Designing a nanobody against a Corynebacterium DUF4406 protein

The target is a DUF4406 domain-containing protein from Corynebacterium, possibly represented here by a single domain. The binding site spans the face of a helix, nearby strands and their adjoining loops.

Target sequence: MTQIAMYLAGPMTGIPEYNYPTFHAAANKFRAAGYTVLSPAEDEYESQLTAPLPENAEHKYDHYLRLGIEKLLKADAVHMLQGWQSSAGATLEHDIAQKLRLAITYEEPPAS

Starting nanobody sequence: EVQLVESGGGLVQAGGSLRLSCVASGITIENKILAWYRQPPGNERDWVATILSSLTSYADSVKGRFTVSRDNAKNTLYLQMNSLEPEDTATYYCWDLLRDIWGQGTLVTVSS

The two are predicted to dock like this:
Amino acid sequence: MTQIAMYLAGPMTGIPEYNYPTFHAAANKFRAAGYTVLSPAEDEYESQLTAPLPENAEHKYDHYLRLGIEKLLKADAVHMLQGWQSSAGATLEHDIAQKLRLAITYEEPPAS
Amino acid sequence: EVQLVESGGGLVQAGGSLRLSCVASGITIENKILAWYRQPPGNERDWVATILSSLTSYADSVKGRFTVSRDNAKNTLYLQMNSLEPEDTATYYCWDLLRDIWGQGTLVTVSS
Repeated sequence: MTQIAMYLAGPMTGIPEYNYPTFHAAANKFRAAGYTVLSPAEDEYESQLTAPLPENAEHKYDHYLRLGIEKLLKADAVHMLQGWQSSAGATLEHDIAQKLRLAITYEEPPAS
Repeated sequence: EVQLVESGGGLVQAGGSLRLSCVASGITIENKILAWYRQPPGNERDWVATILSSLTSYADSVKGRFTVSRDNAKNTLYLQMNSLEPEDTATYYCWDLLRDIWGQGTLVTVSS
């Protein structure tokens, strides 16, 4: 039986380092618990490494959104990082996950 | 206060079966990422199994022998252990991944 694939969704644009440290920290936690993690902050960022990106912001955004959706479609579950509600891409991914009836978890609020 | 309390450990002969329970209080376990870890005598804690909703993942060493499940009505996580081997001897812990909360553990001893 293959491991559960967890996609990480959260804000990236407008945050220092595209919020990669937050994505990496979450990925480490889930991998330690036996998940396969699909993260937009990792090696599948092929447009920067192998092919030219569109010059205008809309085309760059569309490209990264497509990459994220491709990973999301391979996932069994989605984890929403802190601040996802302010991200158009993460909000869209959340809507897709709900419609596909994927298991969704959320970054926890302060302990109670 | 959030607590996880394991039970069901004991002495069992190789080839036998045990079912461990982890009763949660202070939280509902529905839609939580829960896991079983074990610590063999004199060794580090090892991941055993993880569950989110109905999605499960297992360490290679226990696949086909162990089954993780939950009963939301009883707020209880289970680990069914079949075809036990002496190498399964360990203290077994349940863990809430996102809250980083551990139980106190229950000892399983498998004799040859």

Residues are numbered sequentially along each chain, without an antibody numbering scheme. All structures and effects on binding described here are computed predictions, not measurements.

In the starting model, the nanobody's framework residues Tyr37 and Trp47 hydrogen-bond to the backbone of target Ala32 and Ala33, respectively. CDR1 lies against target Phe30, Tyr35 and Thr105, CDR2 extends from Ala33 to Ala103, and CDR3 reaches Lys29, His79 and Glu108. All mutations are in the nanobody. Each variant is made from, and compared with, the best design so far, initially the starting sequence.

1. The variant p.Thr50Trp + p.Leu97Ile is predicted to weaken binding greatly. Thr50, in CDR2, hydrogen-bonds to the backbone of target Ala33 and rests against Tyr35, while Leu97, in CDR3, touches target Lys29 and Phe30. The variant cannot be placed reliably on the target. Replacing a small hydroxyl-bearing side chain with an indole may crowd the site, although the two mutations cannot be judged separately.

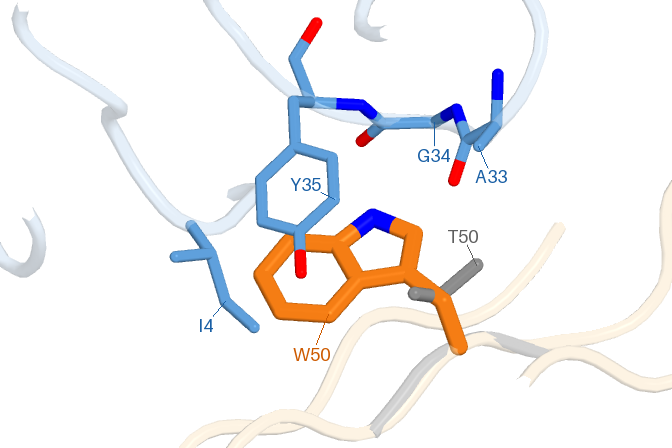
The p.Thr50Trp mutation laid onto the earlier design's pose near target Ala33, Gly34 and Tyr35, with the old side chain gray, the new one orange and target residues blue. Dashes in these pictures mark polar contacts in a single prediction; some don't hold up in repeat predictions, and the text doesn't count them.

2. With p.Thr50Ser + p.Leu98Phe, predicted binding is essentially unchanged. Serine retains a hydroxyl and the bond to target Ala33. In CDR3, Phe98 keeps leucine's contact with target His79 but exchanges Glu108 for Phe30. Nanobody Lys32 gains a salt bridge to Glu108, while Leu52 loses target Ala103. Gains and losses appear to balance, and the starting design is retained.

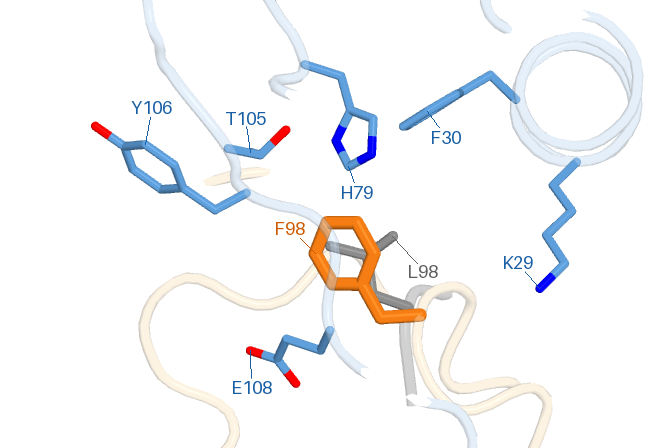
The p.Leu98Phe mutation with target Phe30, His79 and Glu108.

3. For p.Ile33Val + p.Leu97Trp, the predicted effect is strongly negative. Ile33, in CDR1, normally sits against target Phe30, Tyr35 and Thr105, and Leu97 shares Phe30 with it. No dependable pose emerges. Valine removes only a methylene group, whereas tryptophan adds considerable bulk, so crowding against the target helix is a plausible but unproven cause.

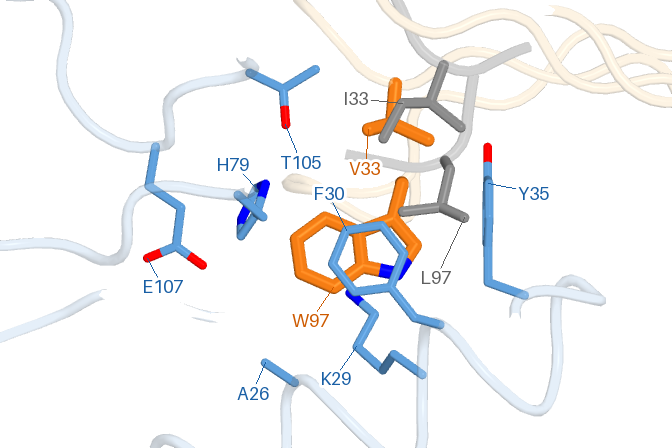
The p.Leu97Trp and p.Ile33Val mutations with target Lys29, Phe30, Tyr35 and Thr105.

4. The combination p.Ile33Tyr + p.Leu52Val is predicted to be severely damaging. It puts a large ring among target Phe30, Tyr35 and Thr105 and shortens the CDR2 side chain that meets target Ala103 and Thr105. Either change could spoil the fit, but the modelled complex is too uncertain to show which.

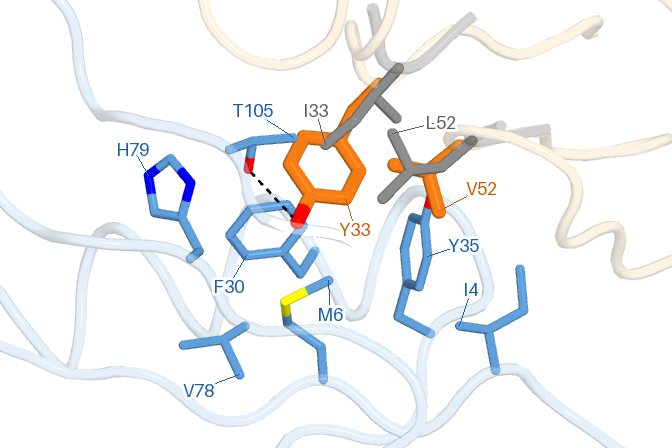
The p.Ile33Tyr and p.Leu52Val mutations with target Phe30, Tyr35 and Thr105.

5. Predicted binding is weaker with p.Leu52Ser + p.Arg99His. Serine offers less surface than leucine to target Ala103 and Thr105. Histidine, shorter than arginine and mostly uncharged, is a poor substitute in the CDR3 salt bridge to target Glu108. Both losses are plausible, though no reliable pose confirms them.

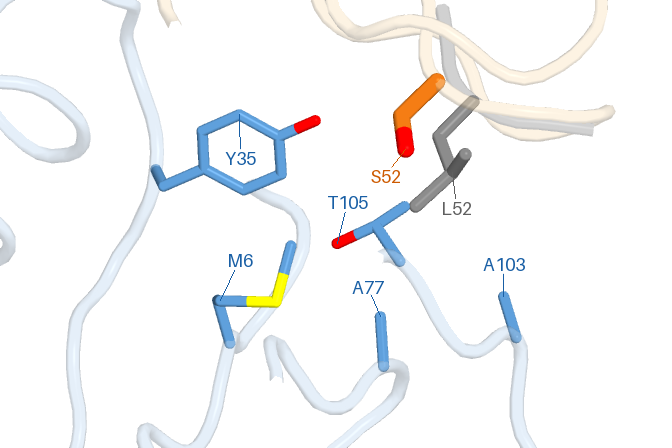
The p.Leu52Ser mutation with target Tyr35, Ala103 and Thr105.

6. On its own, p.Ser57Arg is predicted to weaken binding sharply. Ser57, in CDR2, hydrogen-bonds to the backbone of target Gly34, and with arginine the nanobody has no well-defined placement. A long, charged side chain probably fits poorly where serine approaches the main chain so closely.

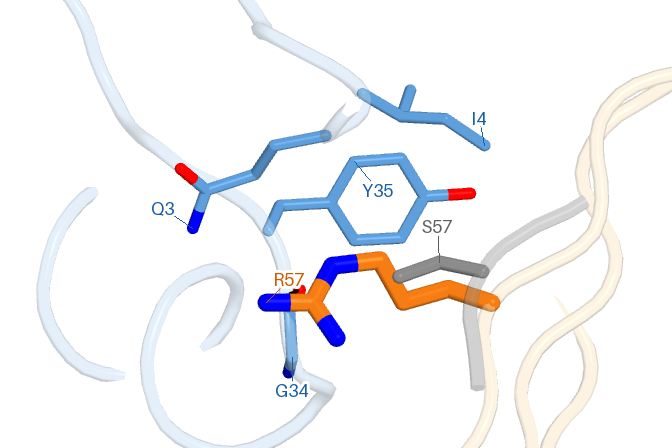
The p.Ser57Arg mutation with target Ile4, Gly34 and Tyr35.

7. The predicted effect of p.Lys32Ala + p.Leu55Val is negative. Lys32, in CDR1, only grazes target Glu108, whereas Leu55, in CDR2, lies against target Ile4 and Asp76. Valine may be too short to do the same, but the new pose is uncertain and the lost positive charge may also matter.

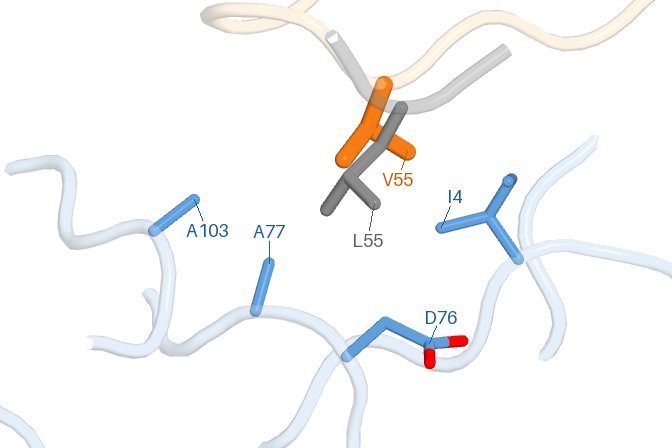
The p.Leu55Val mutation with target Ile4, Asp76 and Ala103.

8. The single mutation p.Asn31Tyr is predicted to strengthen binding. Both asparagine and tyrosine at this CDR1 position merely brush target Thr105, and nanobody Ser57 loses its bond to target Gly34. The contacts therefore do not explain the gain. This variant becomes the best design so far, and Tyr31 is carried forward.

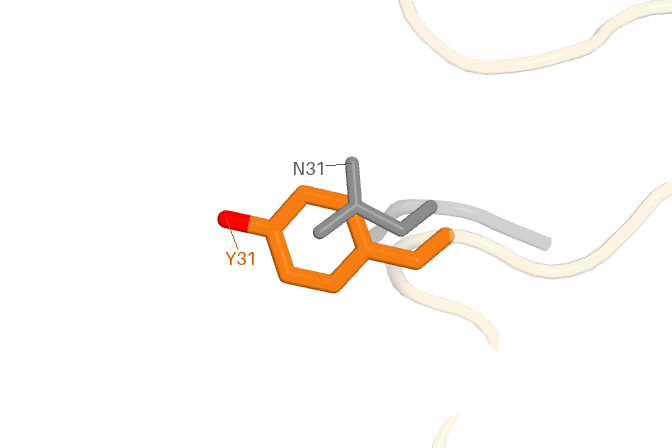
The p.Asn31Tyr mutation, with no target residue close enough to be drawn.

9. Introducing p.Ser57Trp makes predicted binding much weaker. Ser57 now has only marginal contact with target Ile4 and Gly34, yet substituting tryptophan leaves no trustworthy pose. A residue that contributes little directly may still occupy a place where bulk disturbs its neighbours.

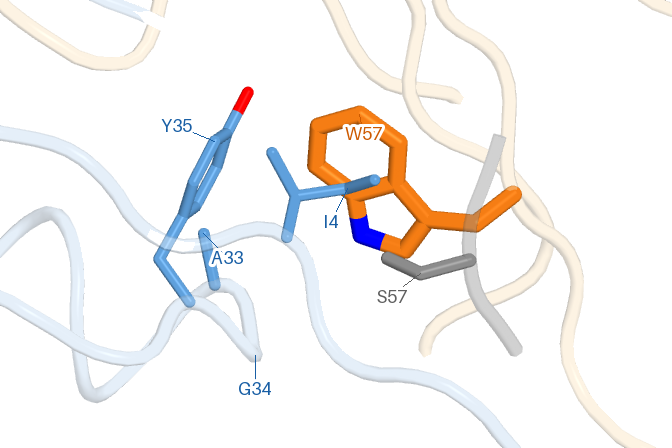
The p.Ser57Trp mutation with target Ile4, Ala33, Gly34 and Tyr35.

10. The pair p.Leu52Asp + p.Leu97Val is predicted to be advantageous. Asp52 gives up leucine's contacts with target Ala103 and Thr105 to lie against Tyr35 and hydrogen-bond to it, a natural role for a carboxylate beside a phenol. Val97 keeps target Lys29 and Phe30 and adds Ala33, while nanobody Trp95 gains target Ala32. The shorter valine may let CDR3 settle against the helix. Neither mutation can be credited alone, and both join Tyr31 in the best design so far.

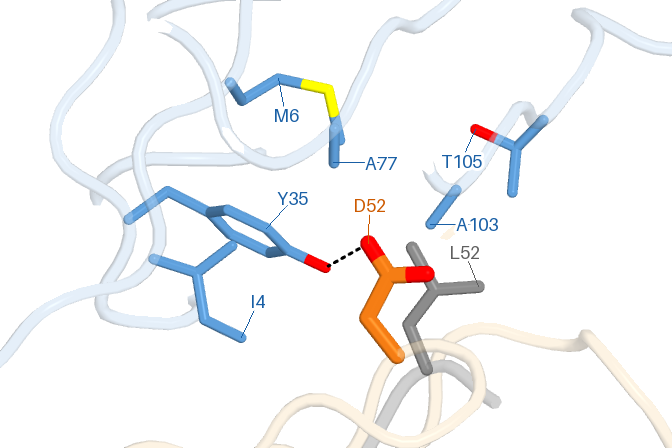
The p.Leu52Asp mutation with target Tyr35, Ala103 and Thr105.

11. For p.Lys32Phe + p.Ser57Trp, predicted binding is far weaker. Neither residue at position 32 contacts the target consistently. Trp57 extends serine's contact with target Ile4 to Gly34 and Tyr35 and bonds to the Gly34 backbone, and nanobody Trp95 gains target Lys29. However, nanobody Ile33, Thr50 and Leu55 lose target Thr105, Tyr35 and Asp76, respectively. The new interactions seem to displace more useful ones.

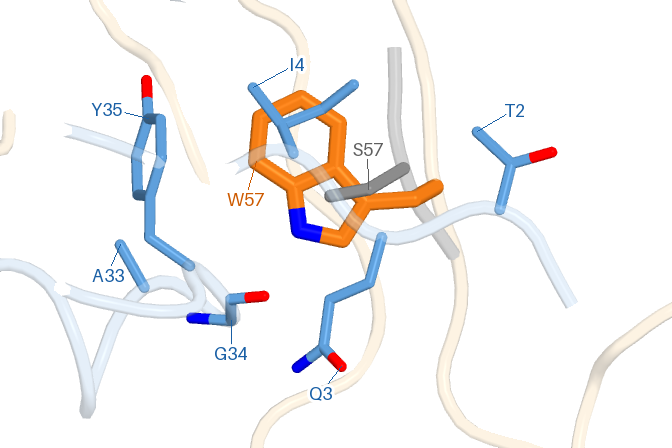
The p.Ser57Trp mutation with target Ile4, Gly34 and Tyr35.

12. Applied alone to the same design, p.Ser57Trp is predicted to weaken binding. The indole again meets target Ile4, Gly34 and Tyr35, with hydrogen bonds to the Ala33 and Gly34 backbone, and nanobody Trp95 and Leu98 gain interactions with target Lys29. Yet Thr50 again loses target Tyr35, and Leu55 loses Asp76. Additional contacts need not mean a better fit. The larger decline in variant 11 suggests that p.Lys32Phe carries a cost of its own.

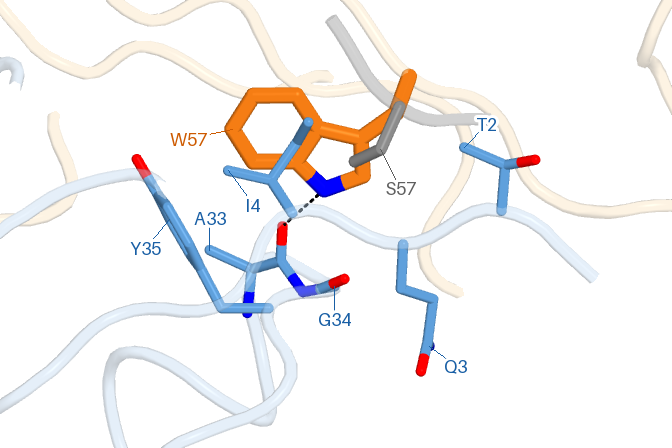
The p.Ser57Trp mutation with target Ile4, Ala33, Gly34 and Tyr35.

13. The variant p.Tyr31Phe + p.Thr50Arg has a large negative predicted effect. The former removes a hydroxyl from a residue that scarcely reaches target Thr105, and the latter places a long cation beside target Ala33 and Tyr35. No credible pose results. Together with variant 1, this suggests limited room at position 50, although neither variant isolates it.

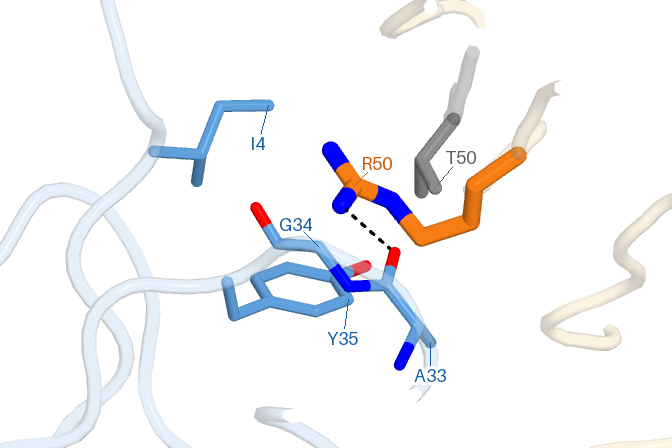
The p.Thr50Arg mutation with target Ala33, Gly34 and Tyr35.

14. Combining p.Thr50Ser + p.Ser57Gly is predicted to be damaging. Ser50 preserves the bond to target Ala33 but loses Tyr35. Gly57 only skims target Thr2 and Ile4, and a new contact from nanobody Lys63 to Thr2 does not compensate. Because Ser50 is tolerated in variant 2, suspicion falls on glycine, which lacks a side chain and may loosen the loop, though the backgrounds differ.

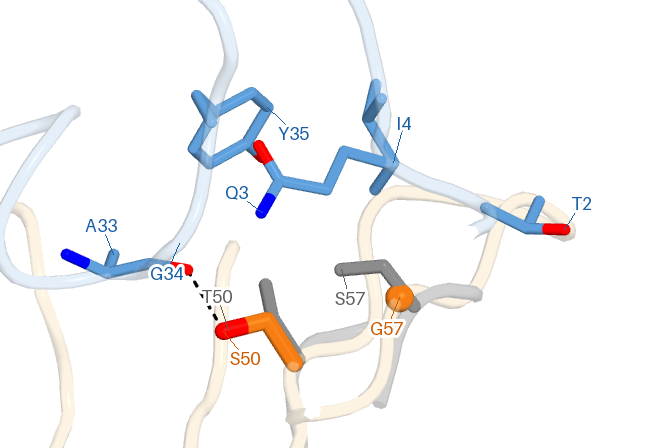
The p.Ser57Gly and p.Thr50Ser mutations with target Thr2, Ile4, Ala33 and Tyr35.

15. Predicted binding weakens greatly with p.Leu55Gly + p.Val97Phe. Glycine removes the side chain covering target Ile4 and Asp76, while phenylalanine introduces a ring where valine fits against target Lys29, Phe30 and Ala33. The pose becomes unreliable. A gap at one position and crowding at the other would be consistent with variants 7 and 3.

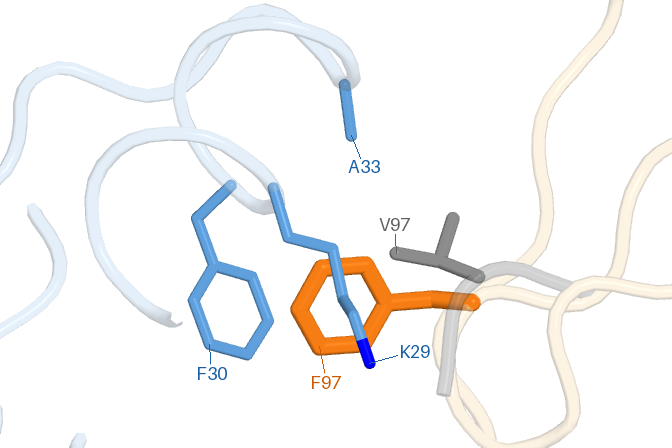
The p.Val97Phe mutation laid onto the earlier design's pose near target Lys29, Phe30 and Ala33.

16. With p.Tyr31Lys + p.Ile33Leu, the predicted effect is negative. Lys31 makes no lasting contact, whereas tyrosine has a faint one with target Thr105. Leu33 keeps target Phe30 and Tyr35 but loses Thr105. Leucine branches farther from the backbone than isoleucine, so shape may matter here, although losing the previously beneficial Tyr31 could also explain the result.

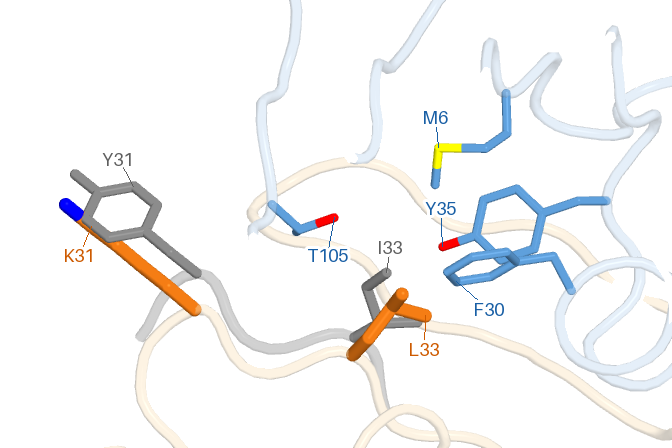
The p.Ile33Leu and p.Tyr31Lys mutations with target Phe30, Tyr35 and Thr105.

17. The variant p.Ile33Val + p.Ser54Ile is predicted to strengthen binding. Val33, β-branched like isoleucine, retains target Phe30, Tyr35 and Thr105. In CDR2, Ile54 supplies a hydrophobic contact with target Ala103 where serine has no stable partner. Nanobody Tyr31 now lies against target Tyr106 and forms a backbone-to-backbone hydrogen bond with it, and Thr50 gains contact with target Ala33. Asp52 keeps its bond to target Tyr35 despite looser packing, while Ser57 loses target Ile4. Both mutations enter the best design so far, with their shares unresolved. The result also points to Trp97 as the likelier problem in variant 3.

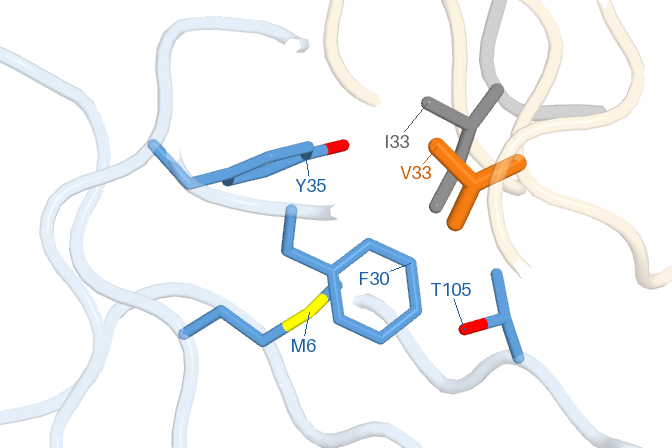
The p.Ile33Val mutation with target Met6, Phe30, Tyr35 and Thr105.

18. The double reversion p.Tyr31Asn + p.Asp52Leu is predicted to weaken binding. Asn31 gives up tyrosine's interactions with target Tyr106 and Pro109, and Leu52 trades the Tyr35 hydrogen bond for contacts with target Ala103 and Thr105. Nanobody Arg99 regains its salt bridge to target Glu108, but Ser53 loses a bond to the target Ile104 backbone, and Ile54 and Leu55 both lose Ala103. Leucine may compete with these neighbours for the same surface. Neither reversion is kept.

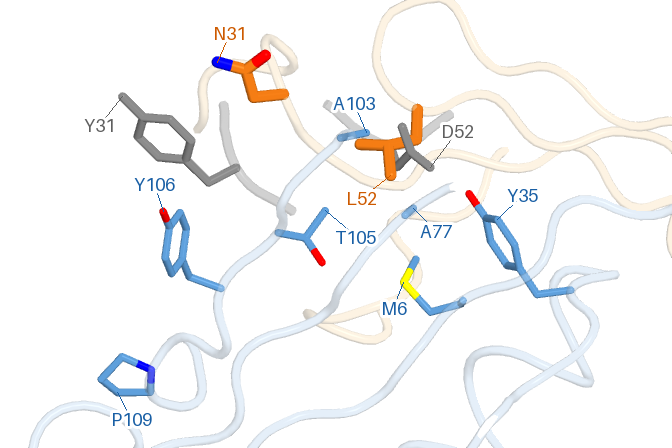
The p.Tyr31Asn and p.Asp52Leu mutations with target Tyr35, Ala103, Thr105, Tyr106 and Pro109.

The best design overall is variant 17, which carries p.Asn31Tyr + p.Ile33Val + p.Leu52Asp + p.Ser54Ile + p.Leu97Val. Its interface is modelled with confidence, and its predicted binding is far stronger than that of the starting nanobody.

Final nanobody sequence: EVQLVESGGGLVQAGGSLRLSCVASGITIEYKVLAWYRQPPGNERDWVATIDSILTSYADSVKGRFTVSRDNAKNTLYLQMNSLEPEDTATYYCWDVLRDIWGQGTLVTVSS

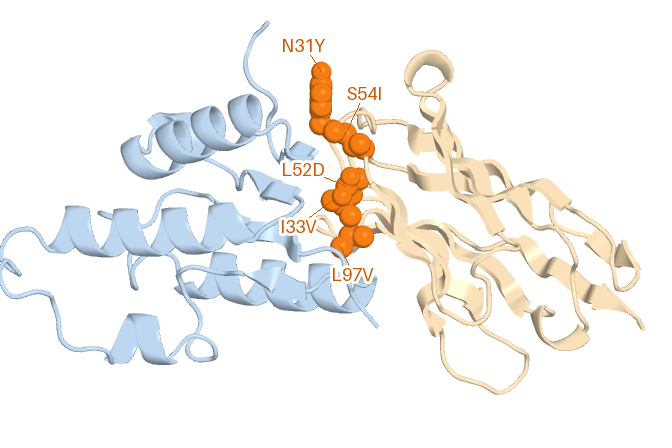
The whole final complex, with the target pale blue, the nanobody pale orange and the side chains that differ from the start shown as orange spheres.

For this target, the predictions favor compact, β-branched hydrophobic residues around its Phe30: nanobody Val33, which also meets Tyr35 and Thr105, and Val97, which also meets Lys29 and Ala33. Nanobody Trp95 and Leu98 extend the nonpolar cover over the helix, while Tyr37, Trp47 and the small, hydroxyl-bearing Thr50 hydrogen-bond to its backbone at Ala32 and Ala33.

In CDR2, the favored arrangement has Asp52 as a hydrogen-bond partner for target Tyr35, Ser53 bonding to the target Ile104 backbone, and aliphatic Ile54 and Leu55 covering target Ala103, with Leu55 also reaching Ile4 and Asp76. In CDR1, tyrosine is favored at position 31, beside target Tyr106 and Pro109. The Arg99 salt bridge to target Glu108 appears dispensable.

The predictions argue most directly against arginine or tryptophan at nanobody position 57, where serine is preferred. Evidence from paired mutations also disfavors bulky residues at position 50, aromatic rings at 32, 33 and 97, and shorter side chains at 55.